The target here is DNA recombination-mediator protein A from Viridiplantae, or possibly one domain of it. Its site sets two chemical problems side by side: a greasy bed of helices to be covered, and the exposed edge of a strand whose backbone can pair with a strand from outside. Charged and polar side chains ring both. The binder is a 79-residue minibinder that offers a long first helix to the bed and its first strand to the edge. Everything below, structures and outcomes alike, is computed: each effect comes from comparing a prediction model's interface scores, and nothing is measured at the bench.

Target sequence: MPVAEASKSYSDLDYLAELLAIQQSDGPKAIAFFGTRNMGVTHQKLVEVLSYAYASTGNHIYTSGAIGTNAAVIKGALRANAPDKLTVILPQSLRRQPSDSQDLLKQVPNLVELSENDSFSLLEASRICNRKIISHVQQVVCFAFHDSRLLLETCHEAKDSKKIVTLFFLD

Starting binder: MLTREEKEIIIFAVIFTAILKEFIDDDDDDDIFIIEVYPKNGKLYIEIIPPNGPKITLIVKSMDELKKLLEKVLKKLNQ

Here is the predicted structure of the unmutated complex.
Amino acid sequence: MPVAEASKSYSDLDYLAELLAIQQSDGPKAIAFFGTRNMGVTHQKLVEVLSYAYASTGNHIYTSGAIGTNAAVIKGALRANAPDKLTVILPQSLRRQPSDSQDLLKQVPNLVELSENDSFSLLEASRICNRKIISHVQQVVCFAFHDSRLLLETCHEAKDSKKIVTLFFLD
Amino acid sequence: MLTREEKEIIIFAVIFTAILKEFIDDDDDDDIFIIEVYPKNGKLYIEIIPPNGPKITLIVKSMDELKKLLEKVLKKLNQ
Repeated sequence: MPVAEASKSYSDLDYLAELLAIQQSDGPKAIAFFGTRNMGVTHQKLVEVLSYAYASTGNHIYTSGAIGTNAAVIKGALRANAPDKLTVILPQSLRRQPSDSQDLLKQVPNLVELSENDSFSLLEASRICNRKIISHVQQVVCFAFHDSRLLLETCHEAKDSKKIVTLFFLD
Repeated sequence: MLTREEKEIIIFAVIFTAILKEFIDDDDDDDIFIIEVYPKNGKLYIEIIPPNGPKITLIVKSMDELKKLLEKVLKKLNQ
């Protein structure tokens, strides 16, 4: 049926929705987003669109903070009006986050603080946090530079844990 | 700086990775894939790295090329 559809009305969002519907033939999925804190605005908008698309189609989104990539993930999921589809797991207590990050994080109903890890270095706390996030998901999407050691380590661990990994190099 | 088309290709690659793995990984956890996406010389490269076998490299010049490939894959998956 013809006339309105003939208008080449398929946007890239419509195509993404079709693909996501196929992915969810067995039910919703859980996806983790990891990425650099130093993400440029253009890439942040890309992440925001991805997060919005996954959240609005019933997928659960995991991320680990509120700066750079993680901020874009949160913003996308909140724009989808699906805050129950977003879980943020912080490597340490909320008070350890910058004040601007805390304001964004307070909008997340499913916020988990690994406060027991406040005694660890941030690097070690982040490793523990990333492993916990990986255990909850089927897919990991990562935005990294080639020298982003922790992020690449995280992708390797996700692969070894039999998760679907898509790694985007920003450089 | 990402062009609009490059952004669309990256989004599509993320979704395609999940679709591909879902349909080919029925019962064997040894089928581990990683897909790397990177820009090079003004083009977008998508590399599929299987656990045992040669790397598959796709050089994507336009979203139209990628959509046609994926439409063929989607047809196969819907048989």

On the target, L16, L19, L20, L46, V49 and L50 form the greasy bed, and V165 to F169 form the strand edge. D12, Q23, H43 and K45 add charge and polarity. The starting binder is the first incumbent.

### Mutant 1: I11M and L70E

I11M with L70E yields a binder that, compared to the incumbent, is predicted to grip the target less firmly. In the incumbent, binder I11 sits on helix 1 against target L16, L46, V49 and L50, while L70 on helix 2 only comes near Y15. The model finds no placement it trusts for the mutant, so there are no new contacts to read. Putting a charge at L70, beside a largely greasy surface, may contribute, but the pair can't be separated. The incumbent stays.

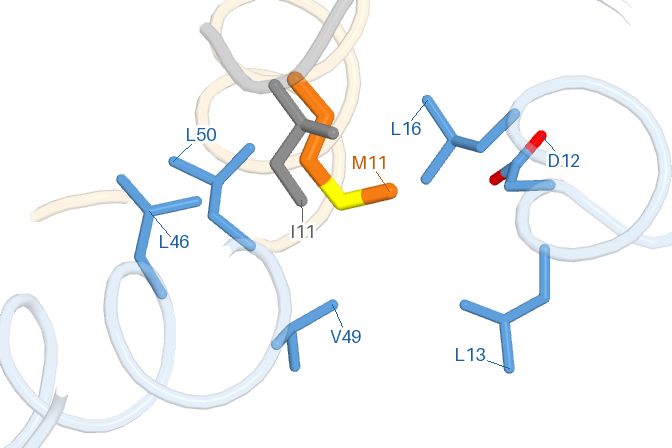
I11M laid onto the earlier design's pose, with the old side chain gray, the new one orange, and target residues including L16, L46, V49 and L50 blue. Dashes in these pictures mark polar contacts in a single prediction; the text goes by what most predictions agree on, which may be fewer bonds.

### Mutant 2: I15F and I32W

It seems that I15F with I32W, when placed in the incumbent, is inconsequential for predicted binding. I15, mid-helix, touches L16, L19 and L20; F15 gives up L19 and reaches A53 and Y54 instead. In the loop, I32 rests on K162, and W32 adds K163. The likely reading is an even trade, one greasy surface for another. Neither swap is kept.

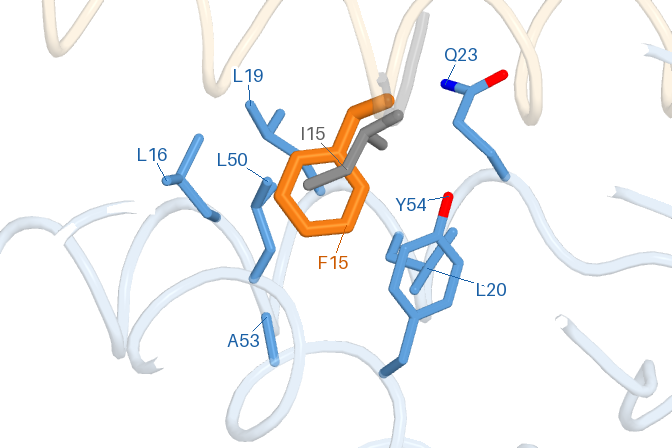
I15F among target residues L16, L19, L20, A53 and Y54.

### Mutant 3: K7Y and I34L

Entry for K7Y with I34L: relative to the incumbent, predicted binding improves. K7, early on helix 1, is only close to T42 and L46, whereas Y7 lies against both. On strand 1, I34 touches V165, and L34 adds K159. An aromatic ring probably suits L46 better than a lysine does, though the gain belongs to the pair. Both swaps carry forward into the new incumbent.

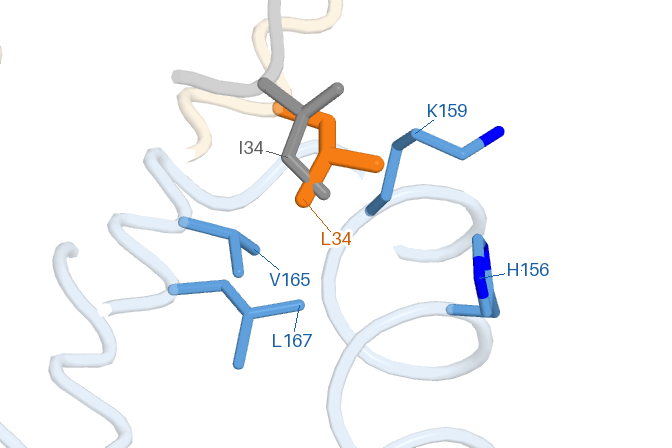
I34L beside target residues K159 and V165.

### Mutant 4: F12Q and I19F

F12Q with I19F yields a binder that, compared to the incumbent, is predicted to grip the target less firmly. F12 on helix 1 covers Y15 and L19; Q12 keeps Y15 but loses L19. One helical turn or so further on, I19 touches L19, I22 and Q23, and F19 keeps only the last two. Both swaps therefore retreat from L19, and a polar amide is a poor match for that leucine. The incumbent stays.

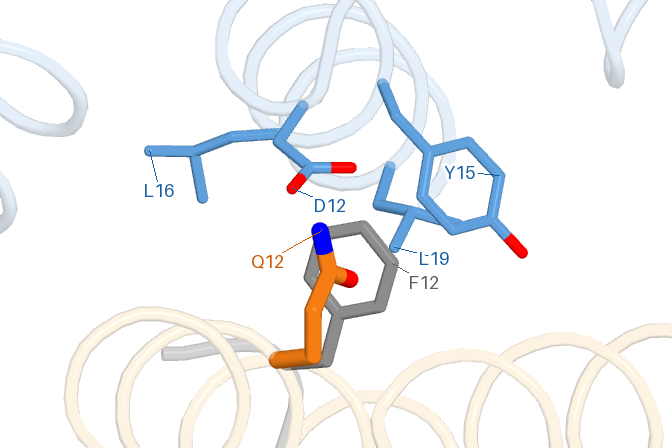
F12Q near target residues Y15, L16 and L19.

### Mutant 5: A18P, I19F, I35V and V37I

It seems that this foursome, when placed in the incumbent, is strongly favorable to predicted binding. Late on helix 1, A18 touches Q23 and P18 touches Q139, while F19 holds I22 and Q23 but leaves L19. On strand 1, V35 keeps its backbone pairing with V165 and L167 and drops a side-chain contact with T166. I37 picks that contact up, still covering F168 and pairing with L167 and F169. The larger side chain at 37 may help fill the space over the strand, but no single swap can claim the gain. All four carry forward into the new incumbent.

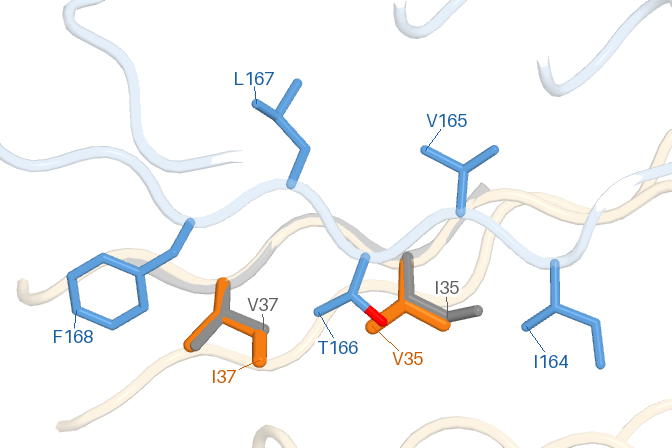
V37I and I35V along target strand residues V165, T166, L167 and F168.

### Mutant 6: F12Q and K67L

Entry for F12Q with K67L: relative to the incumbent, predicted binding deteriorates sharply. F12 covers Y15 and L16, but Q12 only skirts L16. On helix 2, K67 makes a salt bridge with D12, hydrogen-bonds to S11 and lies on Y15; L67 has no steady partner. The whole pose also shifts. Leucine cannot answer the charge on D12, a plausible part of the loss. The incumbent stays.

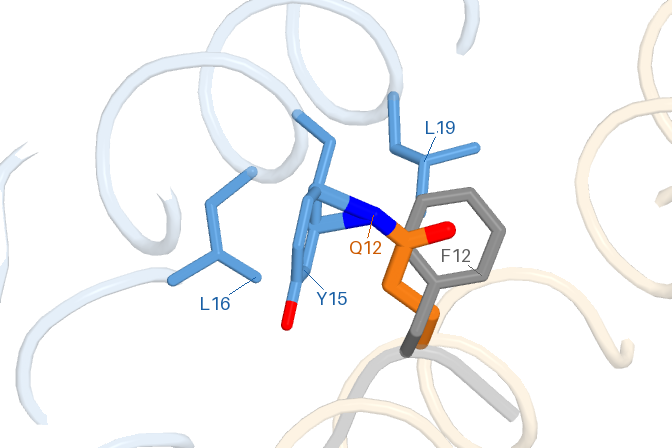
F12Q near target residues Y15, L16 and L19.

### Mutant 7: F12Q and I15P

F12Q with I15P yields a binder that, compared to the incumbent, is predicted to grip the target less firmly. Q12 keeps Y15 and loses L16. I15 spans L16, L19, L20, L50 and Y54; P15 loses L19 and Y54, though its backbone now hydrogen-bonds to Q23. That bond seems not to repay the greasy contact given up across the two positions. The incumbent stays.

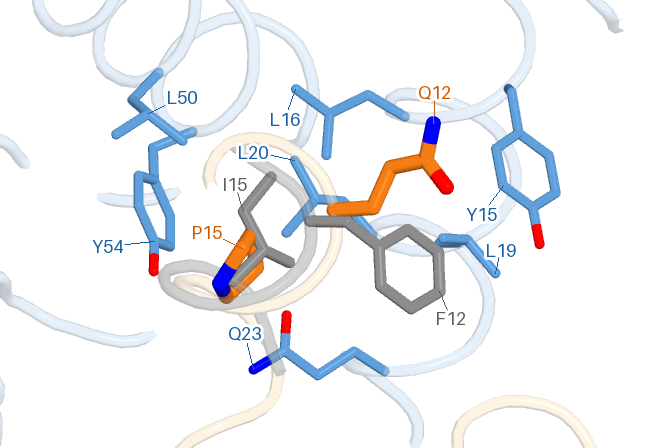
I15P and F12Q among target residues Y15, L16, L19, L20, L50 and Y54.

### Mutant 8: F33I and I37V

It seems that F33I with I37V, when placed in the incumbent, is strongly unfavorable to predicted binding. At the start of the strand, I33 keeps what F33 had: contact with I164 and backbone pairing with V165. V37 keeps its pairing and F168 but loses T166. Elsewhere I11 lets go of L16 and V49. The smaller side chain at 37 may cost something, yet these modest changes don't fully explain so large a drop. The incumbent stays.

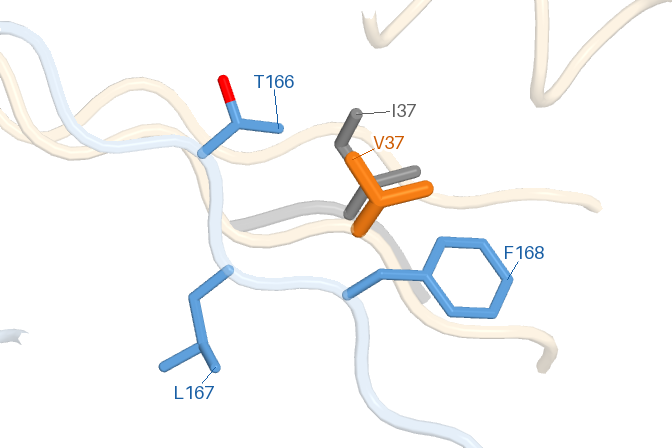
I37V against target residues T166, L167 and F168.

### Mutant 9: I11Y, V14T, F19H and P39I

Entry for I11Y, V14T, F19H and P39I: relative to the incumbent, predicted binding deteriorates sharply. Y11 keeps L16, L46 and V49 but loses L50. V14 touches L50 and V141, and T14 holds only L50. H19 gains a hydrogen bond to Q23 and loses I22, while I39 finds no lasting contact. Three helix positions become more polar over a greasy bed, the likeliest common thread. The incumbent stays.

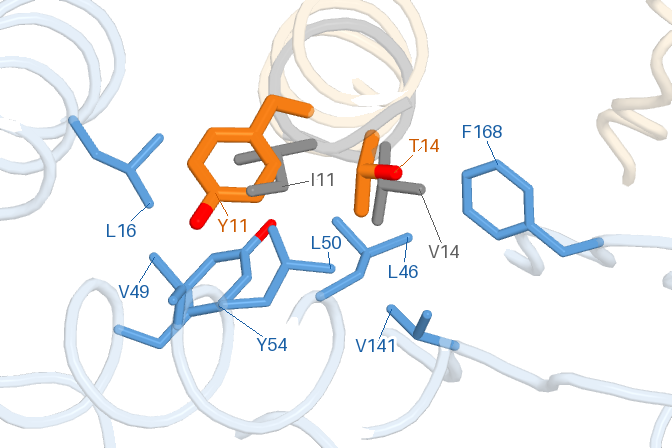
I11Y and V14T among target residues L16, L46, V49, L50 and V141.

### Mutant 10: E36K and I37N

E36K with I37N yields a binder that, compared to the incumbent, is predicted to grip the target far less firmly. In the incumbent, E36 lies along L167 and F169 on strand 1, and its neighbor I37 covers T166 and F168 while pairing with the target's backbone. The model offers no trustworthy pose for the mutant. Asparagine is a polar replacement for a greasy side chain at 37, which may matter, but the charge reversal at 36 arrives with it. The incumbent stays.

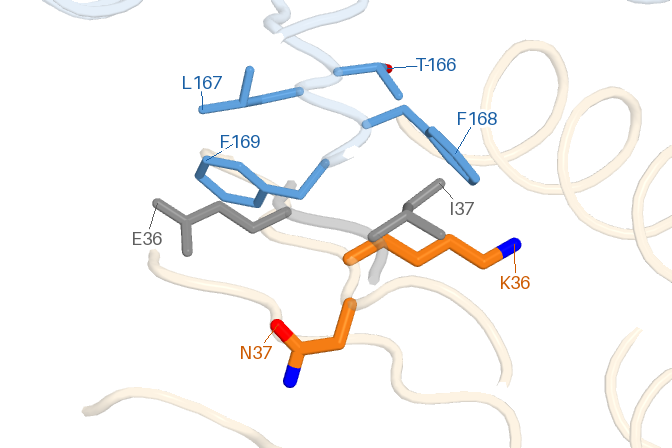
I37N and E36K laid onto the earlier design's pose, near target residues T166, L167, F168 and F169.

### Mutant 11: Y7F and T17S

It seems that Y7F with T17S, when placed in the incumbent, is favorable to predicted binding. Y7 uses its side chain to hydrogen-bond to the backbone of K45, and touches K45 and L46. F7 loses that bond, keeps both contacts and adds V49. S17 retains T17's hydrogen bond and contact with T166. A purely greasy ring may suit L46 and V49 better, though the pair shares the gain. Both swaps carry forward into the new incumbent.

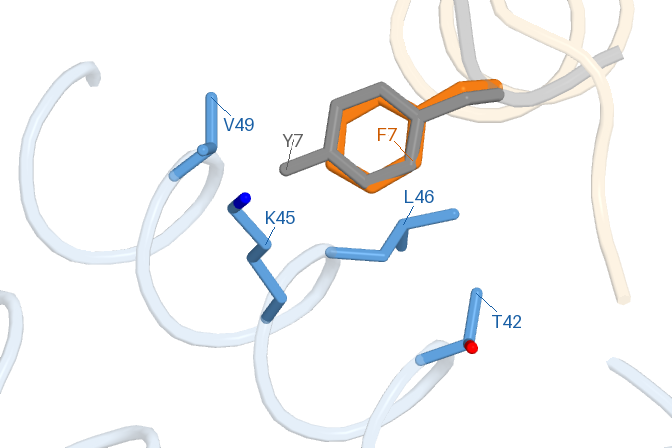
Y7F near target residues K45, L46 and V49.

### Mutant 12: V14A, F33L, E36A and L74F

Entry for V14A, F33L, E36A and L74F: relative to the incumbent, predicted binding deteriorates sharply. Before the swaps, V14 touches L50 and V141, F33 pairs with V165 through its backbone, E36 lies on L167 and F169, and L74 on helix 2 meets I22. The mutant's pose can't be trusted, so its contacts can't say which change matters. Alanine does offer less surface at both 14 and 36. The incumbent stays.

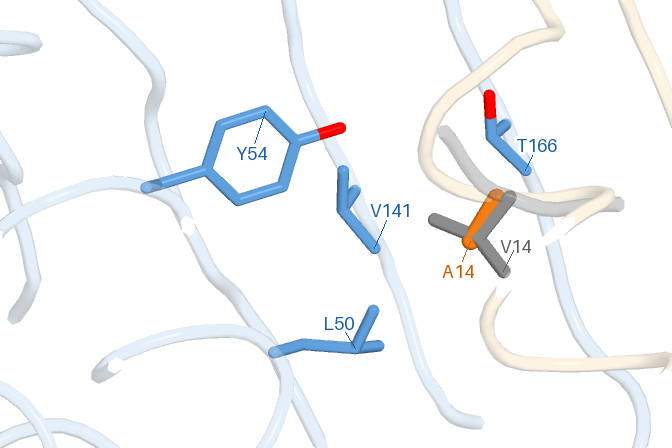
V14A near target residues L50 and V141.

### Mutant 13: V14I and I15P

V14I with I15P yields a binder that, compared to the incumbent, is predicted to grip the target far less firmly. I14 keeps L50 and V141 and adds F143. P15 gives up L19, Y54 and its side-chain contact with Q23, gains L16, and again hydrogen-bonds to Q23 through its backbone. F7 also drifts off K45 and V49. The lost greasy contacts at 15 are a likely cause, since position 14 only gains. The incumbent stays.

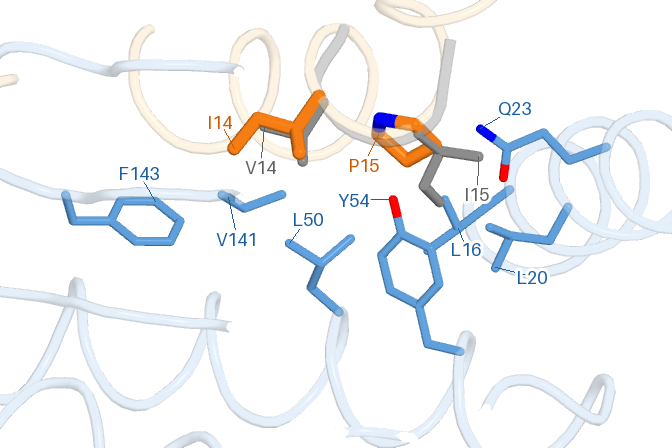
I15P and V14I among target residues L16, L20, L50, V141 and F143.

### Mutant 14: V14I and L70Q

It seems that V14I with L70Q, when placed in the incumbent, is inconsequential for predicted binding. I14 keeps L50 and V141 and adds F143 and T166. On helix 2, L70 is merely near Y15 and L19, and Q70 is merely near L19 and I22. An uncharged polar group is probably tolerable where there is so little contact to lose. The extra reach of I14 brings no visible gain, and neither swap is kept.

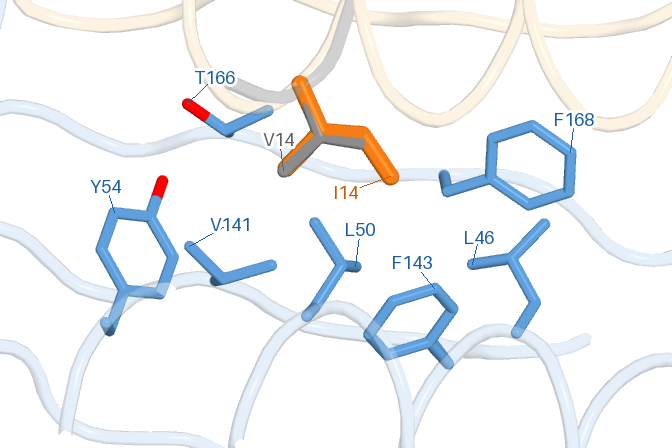
V14I among target residues L50, V141, F143 and T166.

### Mutant 15: I15W and I37N

Entry for I15W with I37N: relative to the incumbent, predicted binding deteriorates sharply. W15 keeps L19, L20 and Q23 and hydrogen-bonds to the backbone of L19, but loses L50 and Y54. N37 keeps its strand pairing and F168, and its side chain adds a bond to the backbone of L167. F19 loses I22, and K67 leaves Y15. Polar asparagine against F168 is a plausible weakness, despite the added bond. The incumbent stays.

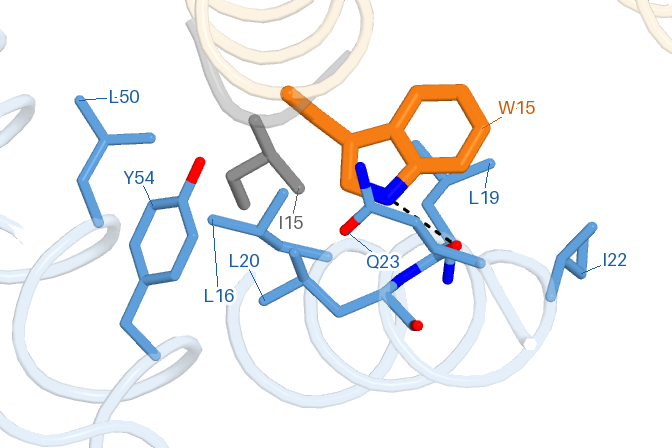
I15W among target residues L19, L20, Q23, L50 and Y54.

### Mutant 16: I10E and I11Q

I10E with I11Q yields a binder that, compared to the incumbent, is predicted to grip the target just as firmly. I10 touches L46 and F168; E10 loses L46, keeps F168 and hydrogen-bonds to H43. I11 rests on V49 and L50, while Q11 only hovers near them and L46. The new polar partner at H43 may offset the greasy contact lost. Neither swap is kept.

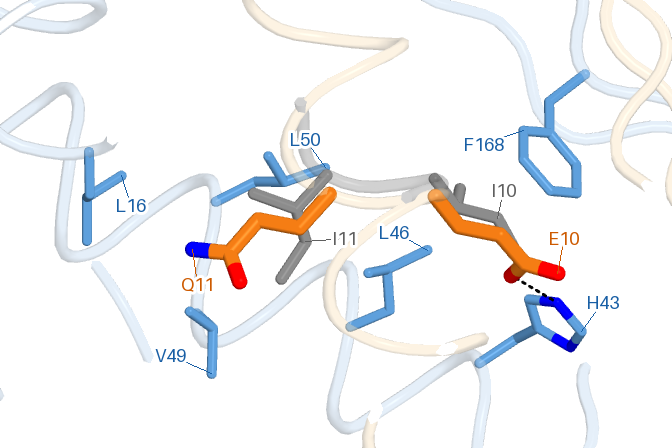
I11Q and I10E near target residues H43, L46, V49, L50 and F168.

### The overall best

The best design is the incumbent set by Y7F with T17S. It carries K7F, T17S, A18P, I19F, I34L, I35V and V37I relative to the start, and its predicted binding is far better.

Final binder: MLTREEFEIIIFAVIFSPFLKEFIDDDDDDDIFLVEIYPKNGKLYIEIIPPNGPKITLIVKSMDELKKLLEKVLKKLNQ

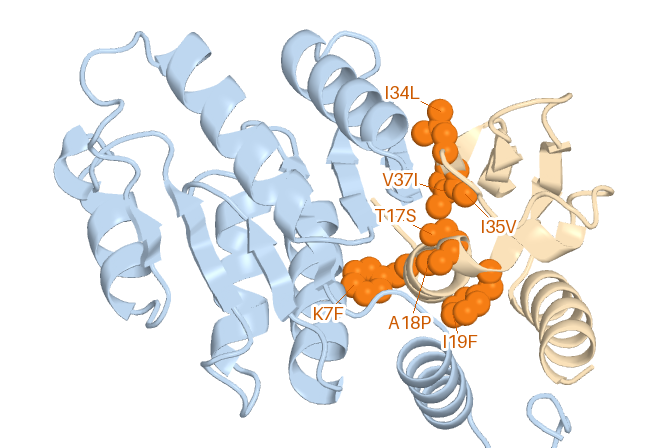
The whole final complex, with the target pale blue, the binder pale orange, and the side chains that differ from the start shown as orange spheres.

### What this target wants from a binder

The predictions favor a greasy helix 1 face over the target's helices. Position 12 wants an aromatic: F12Q loses in all three pairs that contain it. Position 15 wants a greasy side chain spanning L19, L20, L50 and Y54. Phenylalanine passes there in one pair, proline sits in two losing pairs, and tryptophan's single trial is clouded by its partner. Position 14 accepts valine or isoleucine; threonine and alanine appear only in losing groups. Position 7 does well with an aromatic, phenylalanine above all. Positions 10 and 11 look more forgiving, since a polar pair there holds even.

On strand 1, backbone pairing with V165, L167 and F169 is the constant, but it isn't enough alone. Position 37 favors isoleucine over F168, and asparagine there loses twice, each time with company. Glutamate at 36 is the safe choice, though its replacements were never tested alone. On helix 2, a lysine at 67 to answer D12 looks worth keeping.

What to avoid, then, is polarity over the greasy bed, proline at 15, and the loss of the charge partner for D12. Most of these swaps came in company, so each lesson is a lean, not a proof.